# Binder design review: ribonuclease VapC

The target is ribonuclease VapC from Actinomycetota.

Target sequence: MRSVIVLDAAALVDAVLDQPTAAWVLDEIAEQEVCAPAHQPAEVLSALARLVRAAQIDLESARDALDEAVALPQRFVTPTTGHLRLAFTLRERMRVVDGLYVALAGELHCALVTTDRRLAIADAPCEIRIPPAQPGHPTGVPVPVPRPADS

Starting binder sequence: MSLEEWALRMRLRRILLQNGAPVSSRALDRAAAALWRRVQAEGLEVPEVTRADVRAEFRRLAERAGGSGLYEEYARAARAL

Predicted starting complex, target first:
Amino acid sequence: MRSVIVLDAAALVDAVLDQPTAAWVLDEIAEQEVCAPAHQPAEVLSALARLVRAAQIDLESARDALDEAVALPQRFVTPTTGHLRLAFTLRERMRVVDGLYVALAGELHCALVTTDRRLAIADAPCEIRIPPAQPGHPTGVPVPVPRPADS
Amino acid sequence: MSLEEWALRMRLRRILLQNGAPVSSRALDRAAAALWRRVQAEGLEVPEVTRADVRAEFRRLAERAGGSGLYEEYARAARAL
């Protein structure tokens, strides 16, 4: 008996690029059925390409990360009319493509796992799980996490 | 592959990258498969897999390779870990 989560592209990218949040993402998806809207792989591709253009990762790392992302067992859901309509109603609070994740999570009655902190403050009509604030310096005192910029 | 096996593969990649021991996709596939069989045989959970477990697996793979095409990658990874 596995519960379900919806995984967004940001979280998957963080996992396959071994970002500080990667361990958290792996823990959140452990023992879960992982679902995503069918456009999620295109967002992963776009994110990796952007990081290469910005020289933040090299081409070999991006290619390896893409291979790992596509190997993750996921169930992809083509957006329904209901998903599109709900995402459109959310357009003032989040990007419409993020609204598709929210709509799927709402339909499945499950959480959306993301590392995009902007989505956590968008008042989404579903449970949003984000990683805890990253440990800072000095030890033992939480360091405030800067809020993401709008758009 | 299963989500647990995928998670083991990601943990293996993480350990290799963190210790400066990247390997080709073929070597990674072989090591992940071998490590997965051992994890199941020993009843380990994926988070219990350590750097030392990974090093030992690359040593075993190098011994079995006997100087074949992947030997160098296995041996280099074992030395770096």

Every structure and effect described here comes from computational prediction, not measurement.

## Trial 1: Arg9 to Gln

Changing binder Arg9 to Gln weakens predicted binding. Arg9, in the first helix, forms a salt bridge with target Glu68, while the variant cannot be placed reliably. Glutamine is shorter and neutral, so losing the charge pair is the likely cause. Arg9 stays.

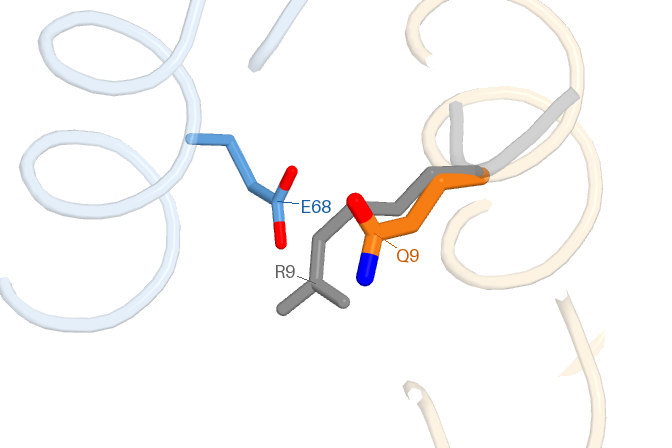
Arg9 to Gln near target Glu68, with the old side chain gray, the new one orange and target residues blue. In every panel, a dashed line is a polar contact in that particular model; a bond that most other predictions lack is treated as absent in the text.

## Trial 2: Leu3 to Asp

Predicted binding is weaker with binder Leu3 changed to Asp. Leucine, early in the first helix, rests against target Ile29 and Val34. The variant's placement is uncertain, but a short, charged side chain probably suits these hydrophobic neighbors poorly. Leu3 is retained.

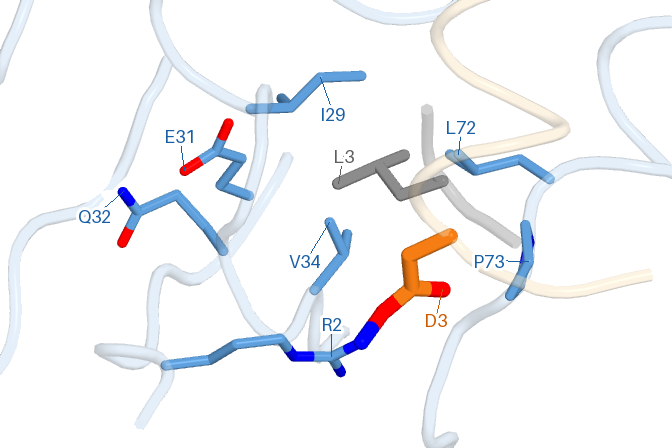
Leu3 to Asp, with target Ile29, Val34 and Leu72.

## Trial 3: Met10 to Leu

The replacement of binder Met10 with Leu leaves predicted binding about the same. Both side chains touch target Val16 and Glu68, but only methionine reaches Leu26. Elsewhere, binder Leu3 and Trp6 gain packing, and Arg13 trades a hydrogen bond to the target's Val16 backbone for a salt bridge with Asp64. These shifts may cancel out. Met10 stays.

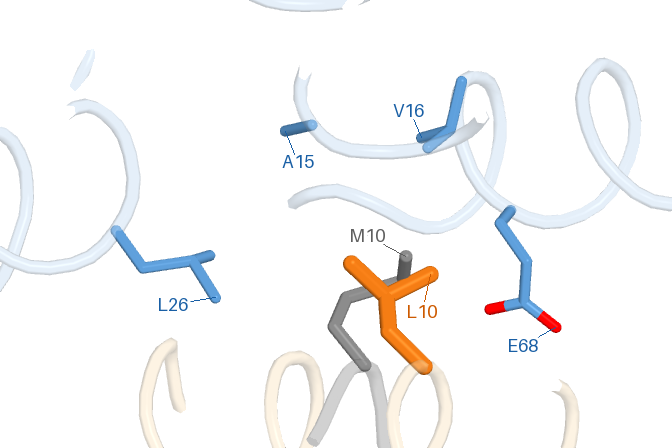
Met10 to Leu among target Val16, Leu26 and Glu68.

## Trial 4: Gln18 to Arg

Changing binder Gln18 to Arg makes little difference to predicted binding. This first-helix glutamine has no consistent partner, whereas arginine pairs with target Asp18. An extra salt bridge is evidently not always enough, and the replacement is not kept.

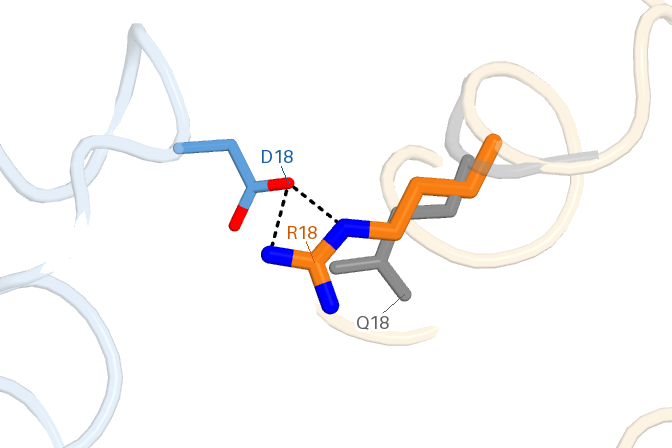
Binder Gln18 to Arg beside target Asp18.

## Trial 5: Leu17 to Arg

Predicted binding is stronger when binder Leu17 becomes Arg. Leucine makes no lasting contact from this first-helix position, but arginine lies against target Asp18 and forms a salt bridge. Binder Arg13 also gains a bridge to target Glu68 and loses its bond to the Val16 backbone. The added packing and charge pairing may explain why arginine helps here but not at binder position 18. This becomes the best design so far.

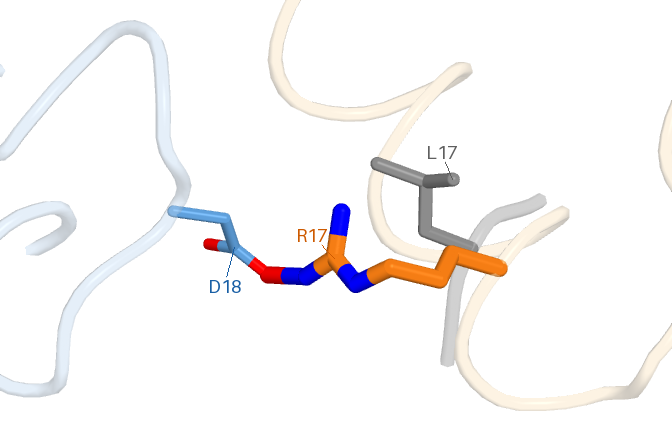
Leu17 to Arg beside target Asp18.

## Trial 6: Arg9 to Tyr

With binder Arg9 changed to Tyr, predicted binding is much weaker than for the best design so far. No dependable bound arrangement emerges. Like glutamine, tyrosine cannot form the salt bridge to target Glu68, which suggests that positive charge matters here. Arg9 stays.

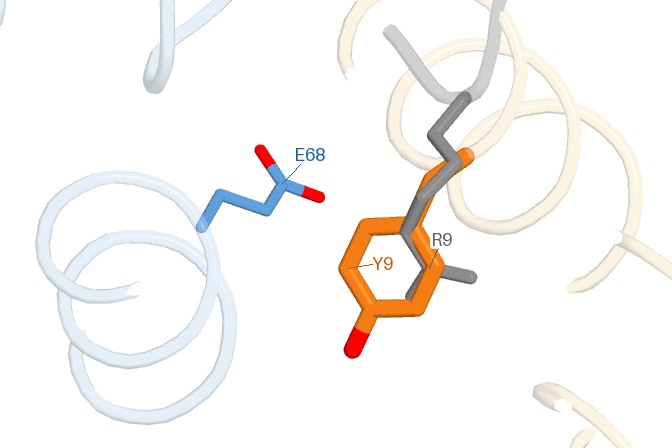
Arg9 to Tyr near target Glu68.

## Trial 7: Arg17 to His

Changing binder Arg17 to His gives weaker predicted binding. Histidine hydrogen-bonds to target Asp18, but arginine's packing and salt bridge are gone. A shorter, mostly neutral side chain seems a poorer partner for this carboxylate, and Arg17 is kept.

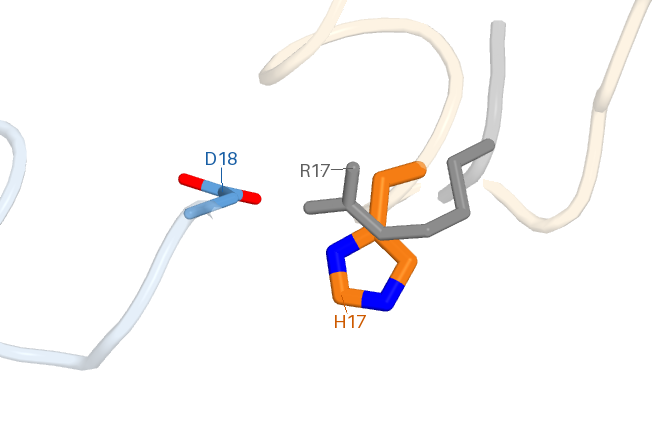
Arg17 to His next to target Asp18.

## Trial 8: Leu3 to Asp

In the design carrying Arg17, binder Leu3 to Asp makes predicted binding much weaker. Leucine here contacts target Ile29, and the aspartate variant again has no trustworthy placement. The same mismatch between an acid and a nonpolar surface is plausible. The replacement is dropped.

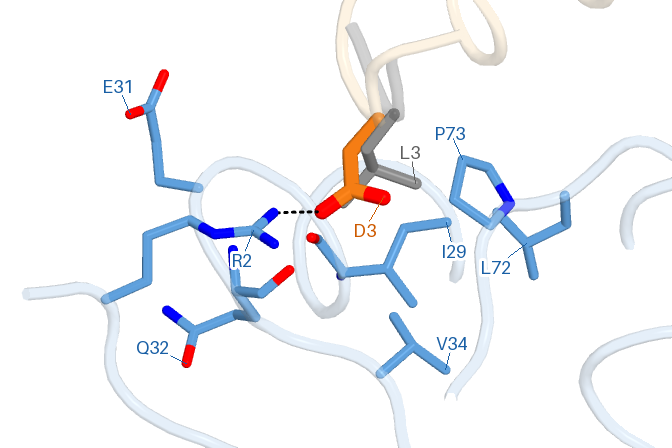
Leu3 to Asp, with target Arg2, Ile29 and Val34.

## Trial 9: Leu3 to Lys

Binder Leu3 to Lys strengthens predicted binding. Where leucine touches only target Ile29, lysine lies along Ile29, Ala30, Val34 and Leu72 and hydrogen-bonds to the backbone of Ala30 and Gln32. Its long carbon chain can pack while its amine reaches backbone carbonyls.

These gains apparently outweigh the nearby positive charge of target Arg2 and the packing lost by binder Trp6 (against target Pro73) and Arg17 (against target Asp18). Lys3 joins Arg17 in the best design so far.

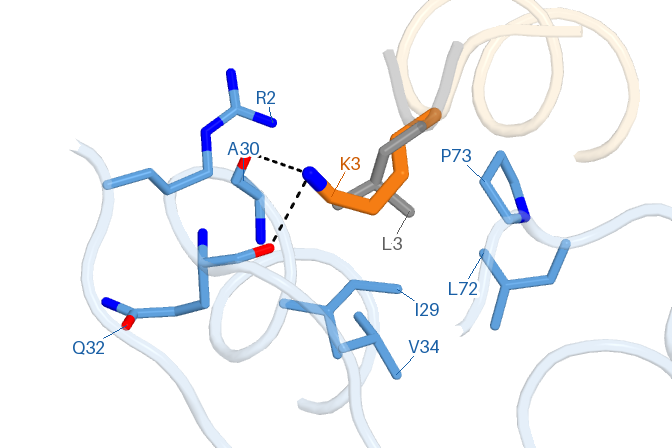
Leu3 to Lys among target Arg2, Ile29, Ala30, Gln32, Val34 and Leu72.

## Trial 10: Trp6 to Val

Predicted binding is far weaker after changing binder Trp6 to Val. From the first helix, tryptophan nestles among target Leu12, Val16, Leu26, Ala71 and Leu72 and hydrogen-bonds to the Glu68 backbone. The variant cannot be positioned with confidence, but valine is probably too small to span this hydrophobic patch. Trp6 stays.

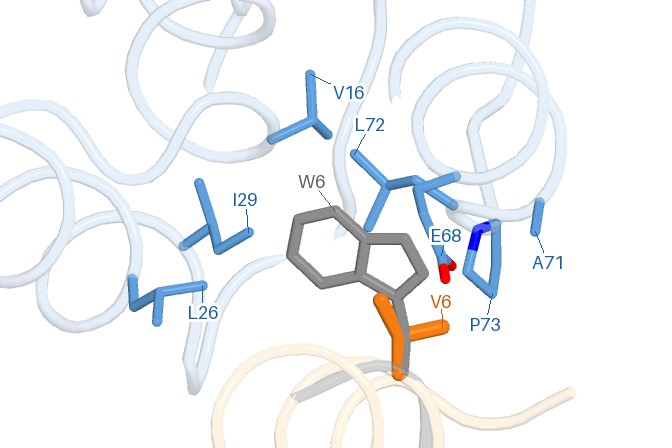
Trp6 to Val, overlaid on the earlier design's pose, with target Val16, Leu26, Glu68 and Leu72.

## Trial 11: Trp6 to Leu

Binder Trp6 to Leu also weakens predicted binding greatly, leaving the bound arrangement unresolved. Leucine is larger than valine but still lacks tryptophan's broad ring and its hydrogen-bond donor for target Glu68. Hydrophobicity alone appears insufficient, and Trp6 is retained.

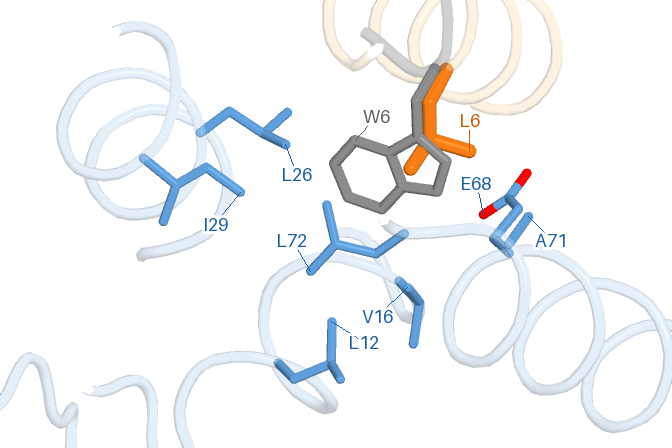
Trp6 to Leu among target Leu12, Val16, Leu26, Glu68 and Leu72.

## Trial 12: Lys3 to Glu

Changing binder Lys3 to Glu makes predicted binding much weaker. Glutamate forms a salt bridge with target Arg2, still touches Ile29 and Val34, and bonds to the Val34 backbone. However, it gives up packing against Ala30 and Leu72 and the backbone bonds to Ala30 and Gln32.

Binder Arg13 also loses a bridge to target Asp64, and binder Glu45 comes close to the similarly charged target Glu31. Together with the aspartate trials, this suggests that acids are unsuitable here even when paired with Arg2. Lys3 stays.

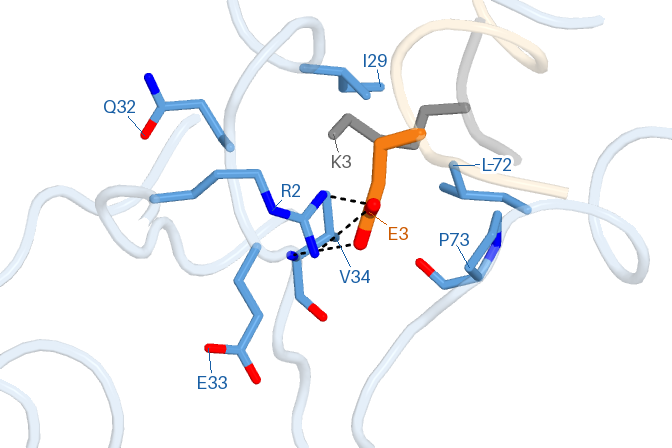
Lys3 to Glu, with target Arg2, Ile29, Gln32 and Val34.

## Trial 13: Arg17 to Glu

Much weaker predicted binding follows from binder Arg17 to Glu. Arginine forms a salt bridge with target Asp18, which glutamate would be expected to repel, although the variant's structure is too uncertain to confirm this. Arg17 remains.

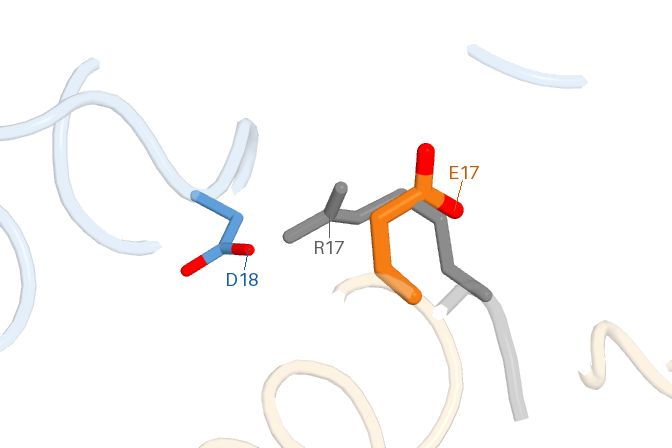
Arg17 to Glu near target Asp18.

## Trial 14: Arg14 to Thr

Predicted binding weakens when binder Arg14 becomes Thr. At this first-helix position, threonine still sits against target Asp18 but offers a hydrogen bond in place of the salt bridge. A new bond from binder Arg17 to the backbone of target Leu17 apparently does not make up for the lost charge. Arg14 is kept.

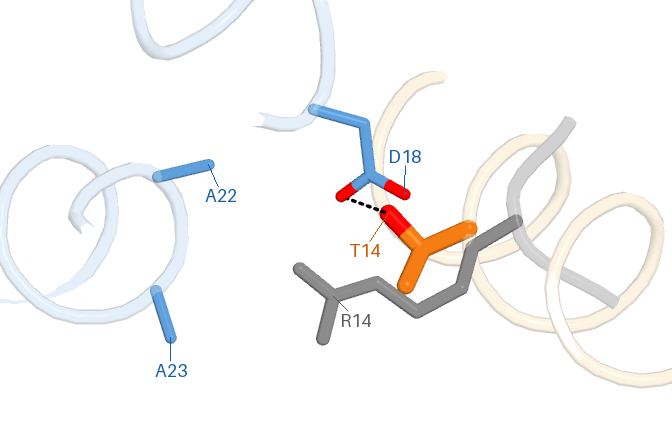
Arg14 to Thr, with target Asp18, Ala22 and Ala23.

## Trial 15: Met1 to Trp

Binder Met1 to Trp leaves predicted binding far weaker. Methionine, in the N-terminal loop, only grazes target Ala71 and Pro73. Tryptophan settles against Ala71, but binder Lys3, Trp6 and Arg13 lose contacts with target Ile29, Val16 and Asp64, respectively. The bulky ring may shift how the first helix sits. Met1 stays.

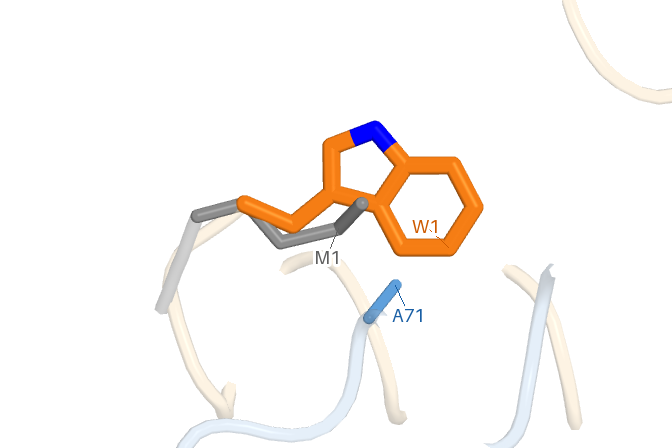
Met1 to Trp beside target Ala71.

## Trial 16: Ala7 to Leu

Changing binder Ala7 to Leu makes predicted binding much stronger. Alanine has no stable contact, whereas leucine reaches from the first helix to target Leu26 and Ala30, probably extending the hydrophobic interface around binder Trp6. Binder Arg17 regains packing against target Asp18, while Lys3 loses contact with target Leu72 and Arg13 loses its bridge to target Asp64. The replacement is kept.

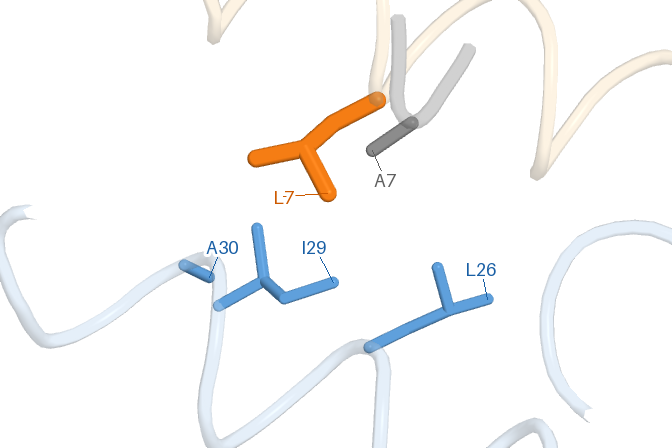
Ala7 to Leu, with target Leu26, Ile29 and Ala30.

## What the predictions favor

The best design overall combines Leu3 to Lys, Ala7 to Leu and Leu17 to Arg. Its interface is confidently modelled, and its predicted binding is much stronger than that of the starting binder.

Final binder sequence: MSKEEWLLRMRLRRILRQNGAPVSSRALDRAAAALWRRVQAEGLEVPEVTRADVRAEFRRLAERAGGSGLYEEYARAARAL

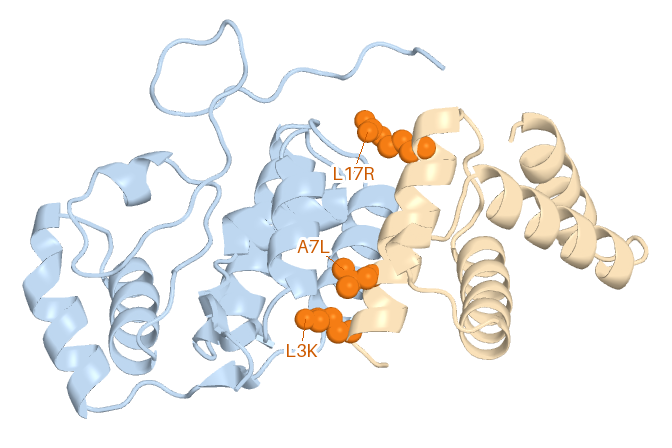
The final complex, with the target pale blue, the binder pale orange and side chains that differ from the start as orange spheres.

The binder's first helix carries nearly the whole interface, with second-helix Ser25 adding a hydrogen bond to target Asp64. The predictions favor a hydrophobic center: Trp6 in the patch around target Val16, Leu26 and Leu72, Leu7 beside it, and either Met or Leu at position 10. At binder position 3 they favor lysine, which both packs and donates hydrogen bonds to the target backbone.

Along the same helix, they favor arginines facing the target's acids, with Arg9 at Glu68, and Arg14 and Arg17 at Asp18. Binder Arg13 also pairs with Glu68, though no trial replaces it.

The predictions argue against acids at binder positions 3 and 17, smaller aliphatic residues at 6, loss of positive charge at 9, 14 or 17, and tryptophan at position 1.